# Substitutions in a minibinder against a bacterial stress responsive A/B barrel domain

The binder covered a largely helical surface of a bacterial stress responsive A/B barrel domain, along with parts of the neighboring strands. This surface mixed small and hydrophobic residues with charged ones. All structures and outcomes described here were computed, and none was tested by experiment.

Target sequence: MIKHVVAFRMDKKLSADEKTDAMNKMKSLLEALPPKIDELEAAEVGINFNPTDAAFDVVLTTTHLSKEALGTYAGHPEHLEVLAYIRSVISERIVVDYEVS

Starting binder, 90 residues: SKEEEDKEFVAALKRIFTLAKKLKTEDDFYEAIDAVEDLVEKFPDESGEPEYNSFIEKADEILAADSFDEEAAKKAKSAVLEFLVNAWSV

The two are predicted to dock like this:
Amino acid sequence: MIKHVVAFRMDKKLSADEKTDAMNKMKSLLEALPPKIDELEAAEVGINFNPTDAAFDVVLTTTHLSKEALGTYAGHPEHLEVLAYIRSVISERIVVDYEVS
Amino acid sequence: SKEEEDKEFVAALKRIFTLAKKLKTEDDFYEAIDAVEDLVEKFPDESGEPEYNSFIEKADEILAADSFDEEAAKKAKSAVLEFLVNAWSV
Repeated sequence: MIKHVVAFRMDKKLSADEKTDAMNKMKSLLEALPPKIDELEAAEVGINFNPTDAAFDVVLTTTHLSKEALGTYAGHPEHLEVLAYIRSVISERIVVDYEVS
Repeated sequence: SKEEEDKEFVAALKRIFTLAKKLKTEDDFYEAIDAVEDLVEKFPDESGEPEYNSFIEKADEILAADSFDEEAAKKAKSAVLEFLVNAWSV
């Protein structure tokens, strides 16, 4: 079983209200994906409550049964539509992929 | 515009995914390689050079085999999908 963890920083050009709206929209769009994508077992989005210089703003954790399922998720049209929106509102992302026994 | 560039980037990713899903032959794999190269050339700021180089190294290994059999096609599909994960995923 695979965990795909992605953390995001919001675009600095966004106002505080725009960042809040964008983070909530990201959460809604991403957490709606599992019923649309067979290769996505679960999606959980957390919004950071404690902003510091080291902090990111949003974290996504997805669950997949295999590395092949993760690959199919990455290219899936439903994921790519959400990806298009996310690209418009973030400035940075980092990724950790790991296996769970 | 930024919106047009994002649509083109997503379309390029969708093309690569479609080619991966139908991948059965060596010619199919060359089509997928061409699509990855087209993406990297058109969007150099969006695609990491290490991710592209890792993909090309795997592709060279797969194509170096004596024949492109079912196991080679499975490895090729996996390499293309892995590129999609590494290049830009959420």

In the starting model, the binder's first helix lay along the target from Thr72 to Arg87, and its fourth helix met target Leu70, Gly71 and Ala74. Its C-terminal tail reached toward target Phe8, His79 and Arg93, with binder Trp88 resting on target Leu83, Arg87 and Arg93. Each step changed the best design so far and was compared with it. Substitutions always refer to the binder.

Step 1. D6E+L81Y was predicted to weaken binding. In the first helix, Glu6 kept the salt bridge that Asp6 had made with target Arg87 and also packed against it. In the fourth helix, Leu81 had rested on target Gly71, whereas Tyr81 found no consistent partner. Binder Phe17 also lost touch with target His76 and Pro77. The lost packing may explain the result, but the two substitutions were not separated, and both were dropped.

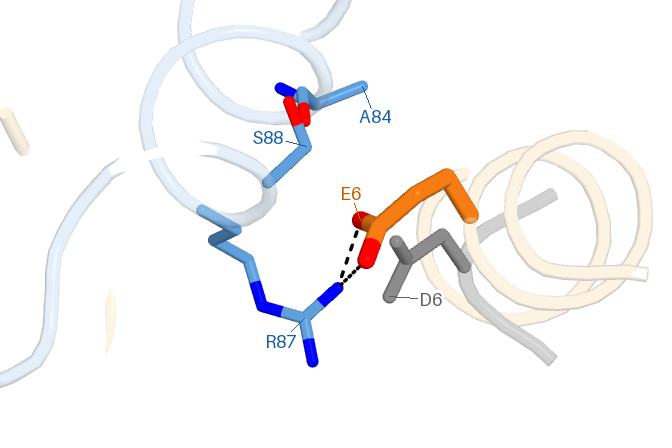
D6E near target Ala84, Arg87 and Ser88, with the old side chain in gray, the new one in orange and target residues in blue. Here and below, any dashes link polar atoms that lie close in one sampled model; the text follows the consensus of the predictions, so the two can differ.

Step 2. With V85F, computed binding went down sharply. Val85, in the fourth helix, had packed against target Leu70 and Ala74, but the phenylalanine variant could not be placed reliably on the target. An aromatic ring probably needed more room than the gap between the helices offered, and valine stayed.

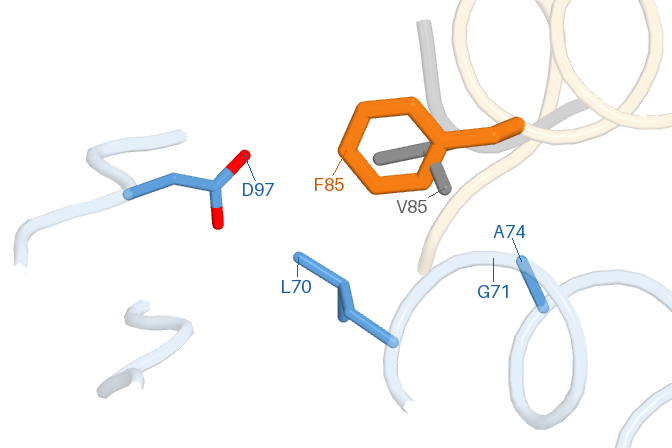
V85F with target Leu70, Gly71, Ala74 and Asp97.

Step 3. K2I+V10F+L81I ranked lower. Binder Lys2 had sat near the like charge of target Arg87, Val10 on target Leu80 and Ala84, and Leu81 on target Gly71. Any benefit from removing the repulsion may have been outweighed by extra bulk at position 10 or altered branching at 81. The predicted arrangement was too uncertain to tell, and none of these was kept.

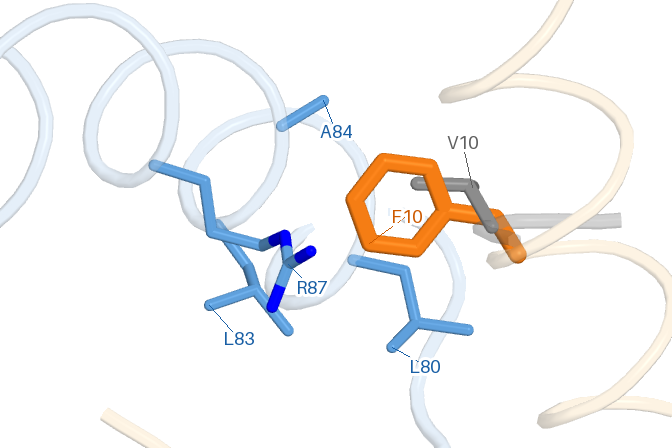
V10F with target Leu80, Leu83, Ala84 and Arg87.

Step 4. V85N left predicted binding about the same. Asparagine preserved valine's packing on target Leu70 and Ala74 and added a hydrogen bond to target Asp97, while binder Lys14 gained contact with target Pro77. A new hydrogen bond need not bring a net gain, since polar groups must give up water to form it. The position seemed to tolerate polarity in a compact side chain, but valine was retained.

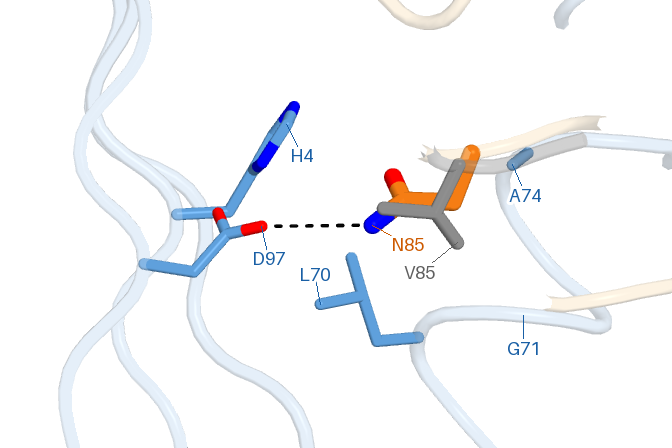
V85N with target His4, Leu70, Gly71, Ala74 and Asp97.

Step 5. L84F was computed to be unfavorable. Leu84, in the fourth helix, had only grazed target Ala74 and Gly75, and phenylalanine packed against both. However, binder Val85 lost contact with target Ala74, and binder Trp88 with target Leu83 and Arg87. The ring appeared to improve its own packing at its neighbors' expense, so leucine stayed.

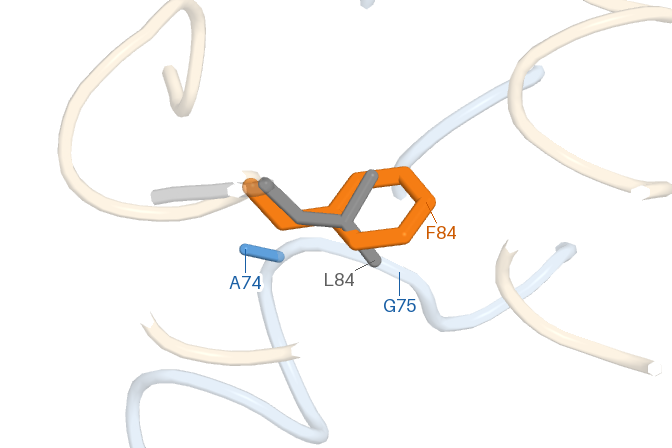
L84F with target Ala74 and Gly75.

Step 6. V90A was predicted to strengthen binding. The terminal valine had packed against target Phe8, His79, Leu83 and Ile86, with backbone hydrogen bonds to target Tyr73 and His79. Alanine gave up that packing but kept the bonds and added one to target His4, although binder Ala87 lost its backbone bond to target Arg93. A smaller side chain may have let the end of the chain settle better among these polar groups. V90A was carried forward.

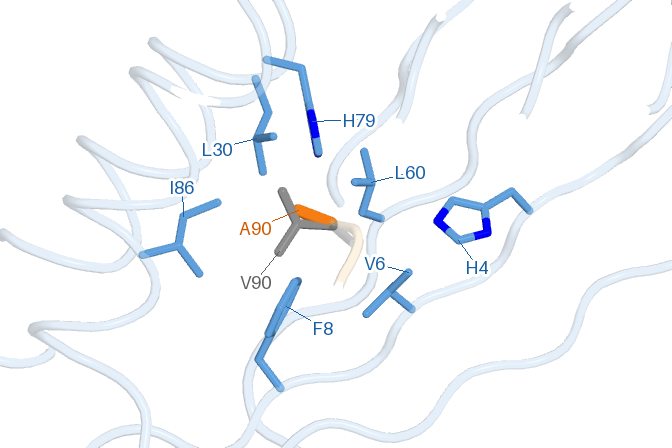
V90A with target His4, Val6, Phe8, His79 and Ile86.

Step 7. Computed binding fell steeply with F17L. In the first helix, Phe17 had spanned target Thr72, Gly75, His76 and Pro77, while leucine reached only Thr72 and Gly75. Binder Lys14 traded its salt bridge with target Glu81 for contact with Pro77, and binder Val85 left target Ala74. Binder Lys77 and Leu81 picked up target Glu68. These scattered changes suggest that the binder shifted, so the missing ring may not be the whole explanation. The substitution was discarded.

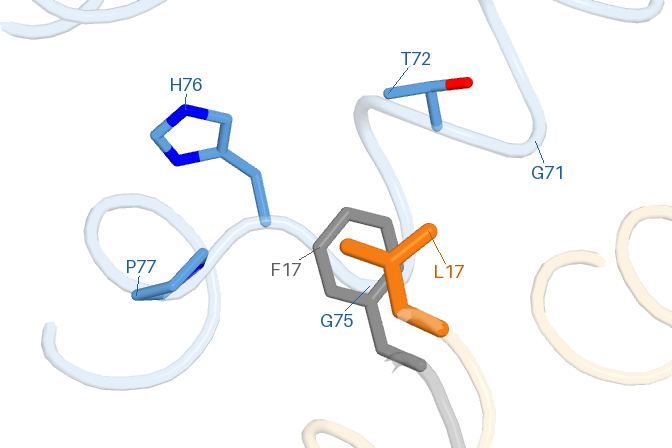
F17L with target Thr72, Gly75, His76 and Pro77.

Step 8. L13K+K14M was predicted to stabilize the complex. Both positions lay in the first helix, facing target Leu80. Lys13 maintained leucine's contact there, as the long hydrocarbon portion of a lysine can. Met14 gave up the old salt bridge to target Glu81 and packed on both Pro77 and Leu80, while binder Glu46 gained packing against target Arg87. Covering this nonpolar patch may have been worth more than the ion pair. The substitutions were adopted together, with their separate contributions unknown.

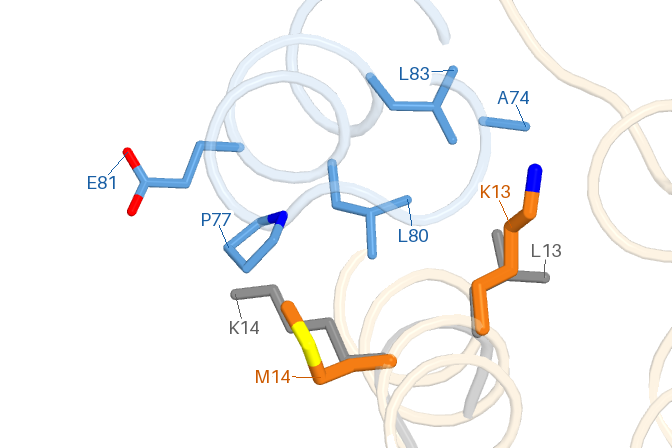
K14M and L13K with target Ala74, Pro77, Leu80, Glu81 and Leu83.

Step 9. S89Y ranked far lower. Ser89, in the tail, had made a backbone hydrogen bond to target Arg93, and with tyrosine no dependable arrangement of the complex emerged. Tyrosine has the same backbone groups, so its large ring was the likelier obstacle to seating the tail. Serine remained.

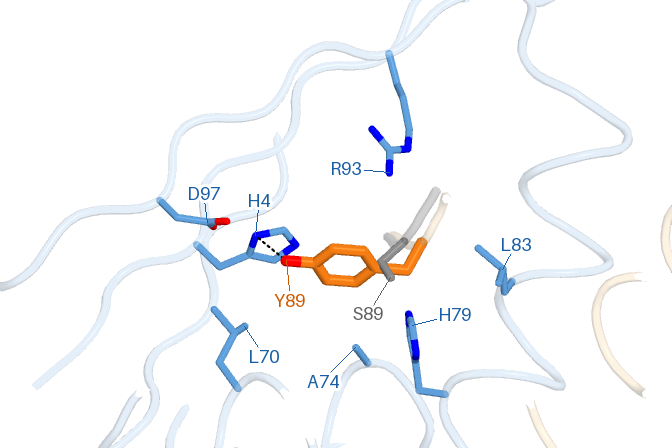
S89Y with target His4, Ala74, His79, Leu83 and Arg93.

Step 10. L84F+S89D was predicted to destabilize the complex greatly. Leu84 had been at the edge of target Ala74 and Gly75, and Ser89 bonded to target Arg93, but the variant's position was uncertain. L84F had already been unfavorable alone in an earlier design. Aspartate may have added the cost of burying a charge, though this step did not isolate it. Neither was kept.

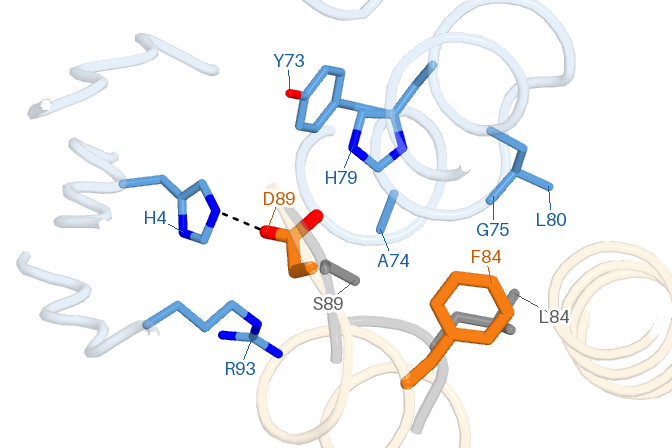
S89D and L84F with target His4, Tyr73, Ala74, Gly75, His79 and Arg93.

Step 11. V85W+S89N+A90L was computed to be highly unfavorable. It enlarged the binder residues facing target Leu70 and Ala74, bonding to target Arg93, and bonding to target His4, Tyr73 and His79, respectively. No trustworthy placement was found. Crowding would agree with steps 2 and 6, but no single substitution could be blamed, and the set was dropped.

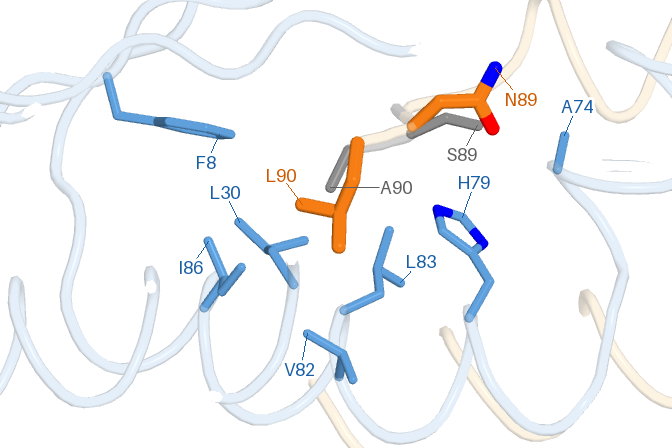
A90L and S89N with target Phe8, Ala74, His79, Leu83 and Ile86.

Step 12. K2V+K13R was predicted to weaken binding substantially. Binder Lys2 had hydrogen-bonded to the backbone of target Arg87 despite their like charges, whereas Val2 packed on target Ala84 and Tyr85. Arg13 kept the contact with target Leu80 and added a hydrogen bond to the backbone of target Ala74. These plausible contacts did not account for so large a decline. Both lysines stayed.

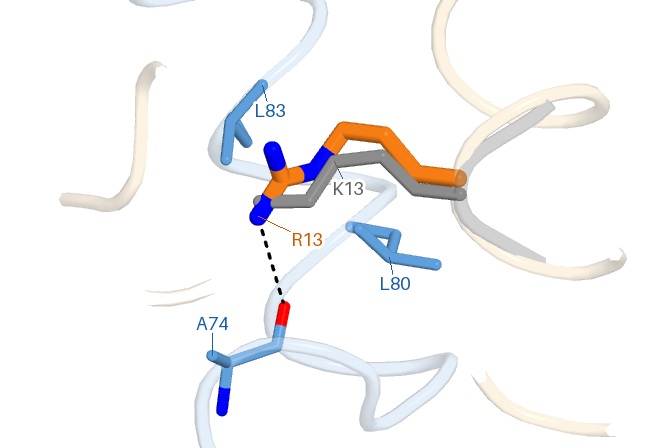
K13R with target Ala74, Leu80 and Leu83.

Step 13. For E46K+L81S, computed binding dropped markedly. Glu46, in a binder loop, had packed against target Arg87 and formed a salt bridge with it, while Leu81 covered target Gly71. The variant had no well-defined position on the target. Reversing the charge beside an arginine and shortening the leucine could each have been costly, and the pair was discarded.

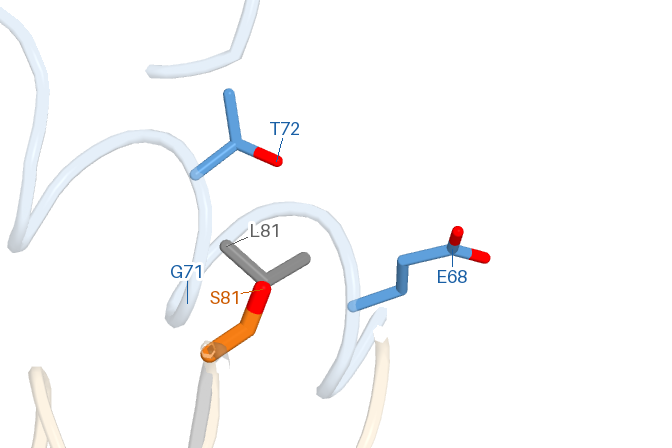
L81S with target Glu68, Gly71 and Thr72.

Step 14. W88F+A90Q ranked much lower. Binder Trp88 had spread across target Leu83, Arg87, Ile90 and Arg93, and Ala90 had held the terminal hydrogen bonds. The new complex was too uncertain for its contacts to be read. Phenylalanine offers less surface than tryptophan, and glutamine needs more space than alanine, so either might have unsettled the tail. Neither was adopted.

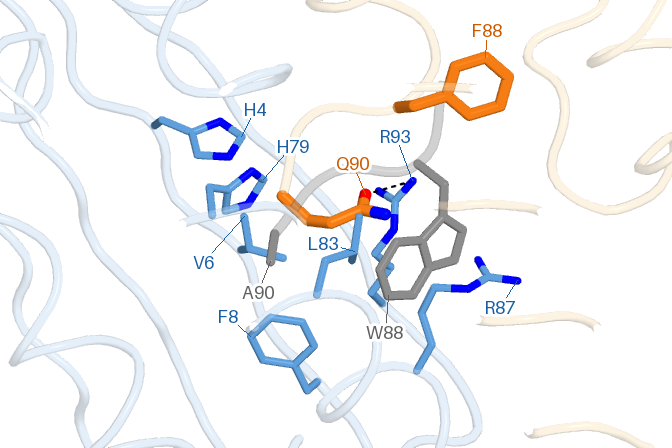
A90Q and W88F with target His4, Phe8, His79, Leu83, Arg87 and Arg93.

Step 15. A90K was predicted to destabilize the complex severely. Alanine's backbone had bonded to target His4, Tyr73 and His79, but the lysine variant could not be docked with any certainty. A long, charged side chain probably suited this partly hydrophobic recess poorly. Alanine stayed, and this single substitution supported the case for a small final residue.

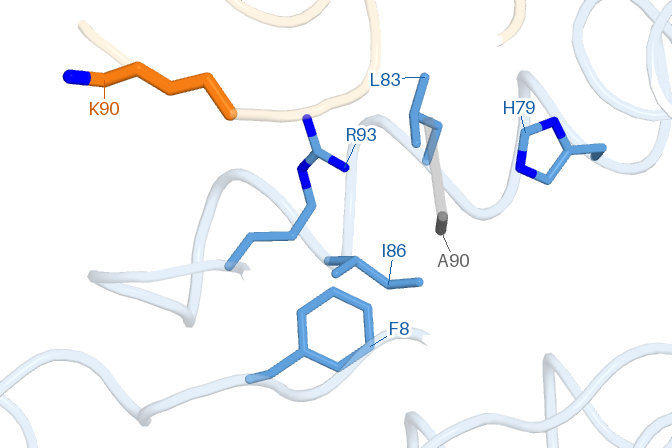
A90K, with the variant laid onto the earlier design's pose, beside target Phe8, His79, Leu83, Ile86 and Arg93.

Step 16. With S89T, computed binding went up. Threonine retained serine's backbone hydrogen bond to target Arg93 and added packing against target His4, Tyr73, Ala74 and His79. Its extra methyl group seemed to fill a space too small for the tyrosine of step 9. S89T joined the best design so far.

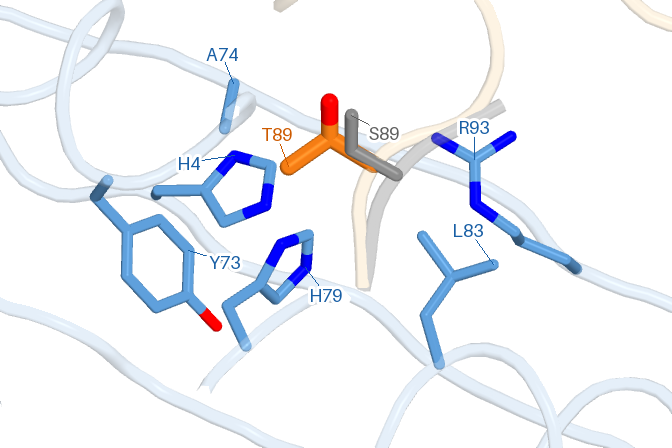
S89T with target His4, Tyr73, Ala74, His79 and Arg93.

Step 17. L81T was computed to be unfavorable. Threonine still touched target Gly71, and binder Thr89 gained a backbone hydrogen bond to target His4, so the contacts offered no clear explanation. Leucine may cover the exposed backbone at a glycine better, and it generally favors a helix more than threonine does. It was retained.

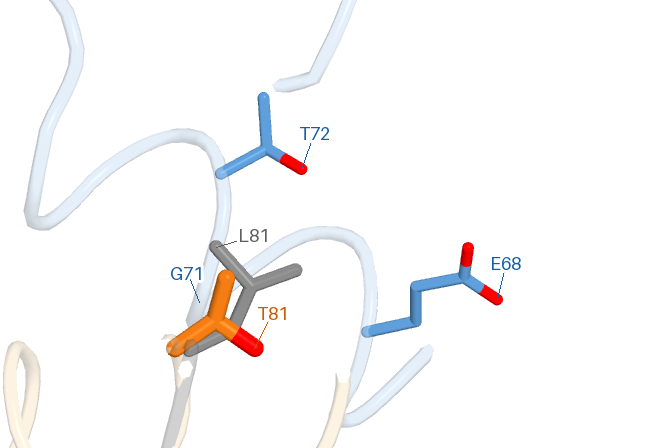
L81T with target Glu68, Gly71 and Thr72.

Step 18. D6N+F17S+V85G was predicted to strengthen binding. Asn6 replaced the salt bridge to target Arg87 with a hydrogen bond and packing, and also bonded to the backbone of target Ala84. Ser17 touched only Gly75 of the target patch beneath the former ring, and Gly85 merely brushed target Leu70, Gly71 and Ala74. Binder Lys13 reached target Ala74, and binder Ser78 packed on and hydrogen-bonded to target Glu68. Binder Lys2 no longer had its charge close to target Arg87, while binder Val10 and Thr89 lost packing on target Ala84 and His4, respectively.

The smaller side chains may have allowed the helices to resettle. Since F17L alone had ranked far lower, however, shrinking position 17 could not be assumed to help by itself. All three substitutions were carried forward as a set.

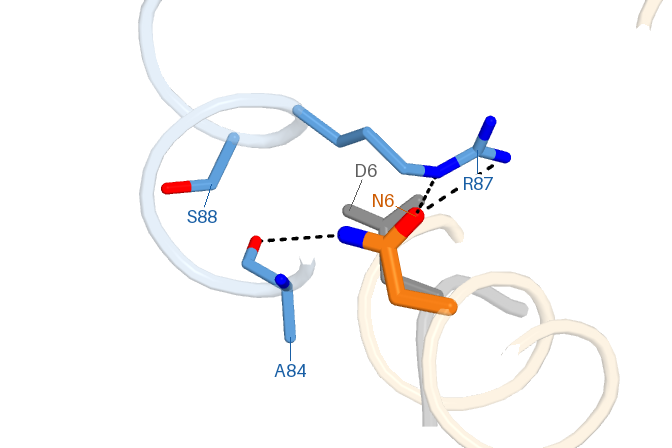
D6N with target Ala84, Arg87 and Ser88.

Step 19. K74R+L84Y ranked far lower. In the fourth helix, Lys74 had hardly reached target Glu68, while Leu84 by now packed on target Ala74 and Gly75. The variant gave no reliable model of the complex. An aromatic ring at 84 was again a plausible cause, though the arginine's effect was not isolated. Both were dropped.

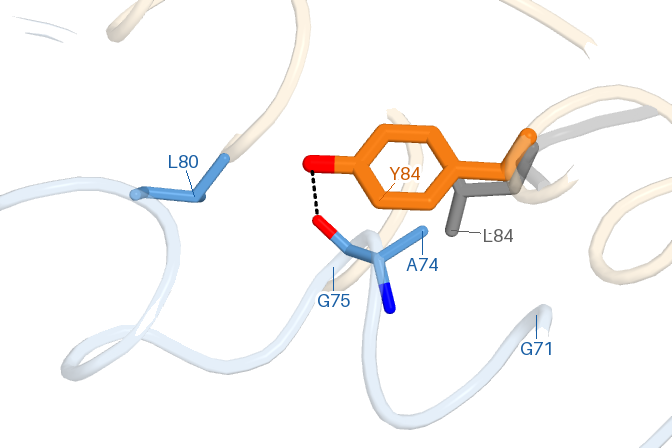
L84Y with target Gly71, Ala74, Gly75 and Leu80.

The best design overall came from step 18 and carried D6N+L13K+K14M+F17S+V85G+S89T+V90A. It ranked far higher than the starting binder, and its interface was predicted with confidence.

Final binder: SKEEENKEFVAAKMRISTLAKKLKTEDDFYEAIDAVEDLVEKFPDESGEPEYNSFIEKADEILAADSFDEEAAKKAKSAVLEFLGNAWTA

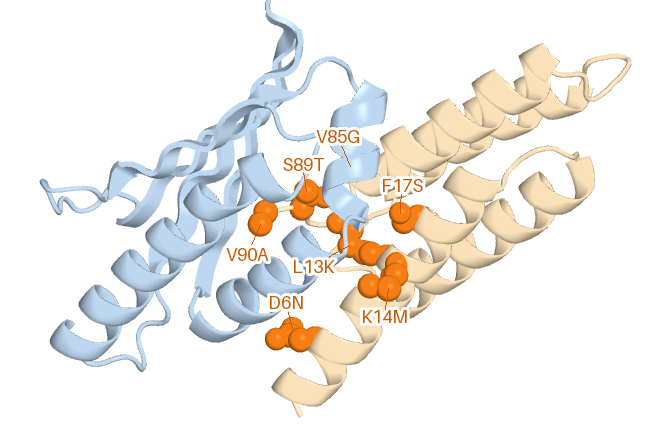
The final complex, with the target in pale blue, the binder in pale orange and the side chains that differ from the start as orange spheres.

For this target, the predictions favored a closely fitted binder tail. Trp88 provided a broad aromatic surface against target Leu83, Arg87, Ile90 and Arg93. Thr89 added compact packing, and a small Ala90 made backbone hydrogen bonds to target His4, Tyr73 and His79. Every variant with a residue larger than threonine at 89, or larger than alanine at 90, ranked lower than the smaller alternative.

Along target Gly71, Ala74 and Gly75, the models favored leucine at binder positions 81 and 84 and a compact residue at 85, with aromatic rings best avoided at all three. In the binder's first helix, Phe9, Val10, Lys13 and Met14 supplied nonpolar surface for the target patch around Pro77, Leu80 and Leu83. Target Arg87 was met by a polar Asn6 and an acidic Glu46, whose charge seemed worth preserving. Asn6, Ser17 and Gly85 were supported only in combination. Across this surface, the predictions favored side chains that fitted without disturbing their neighbors, and an added contact was often not enough to raise computed binding.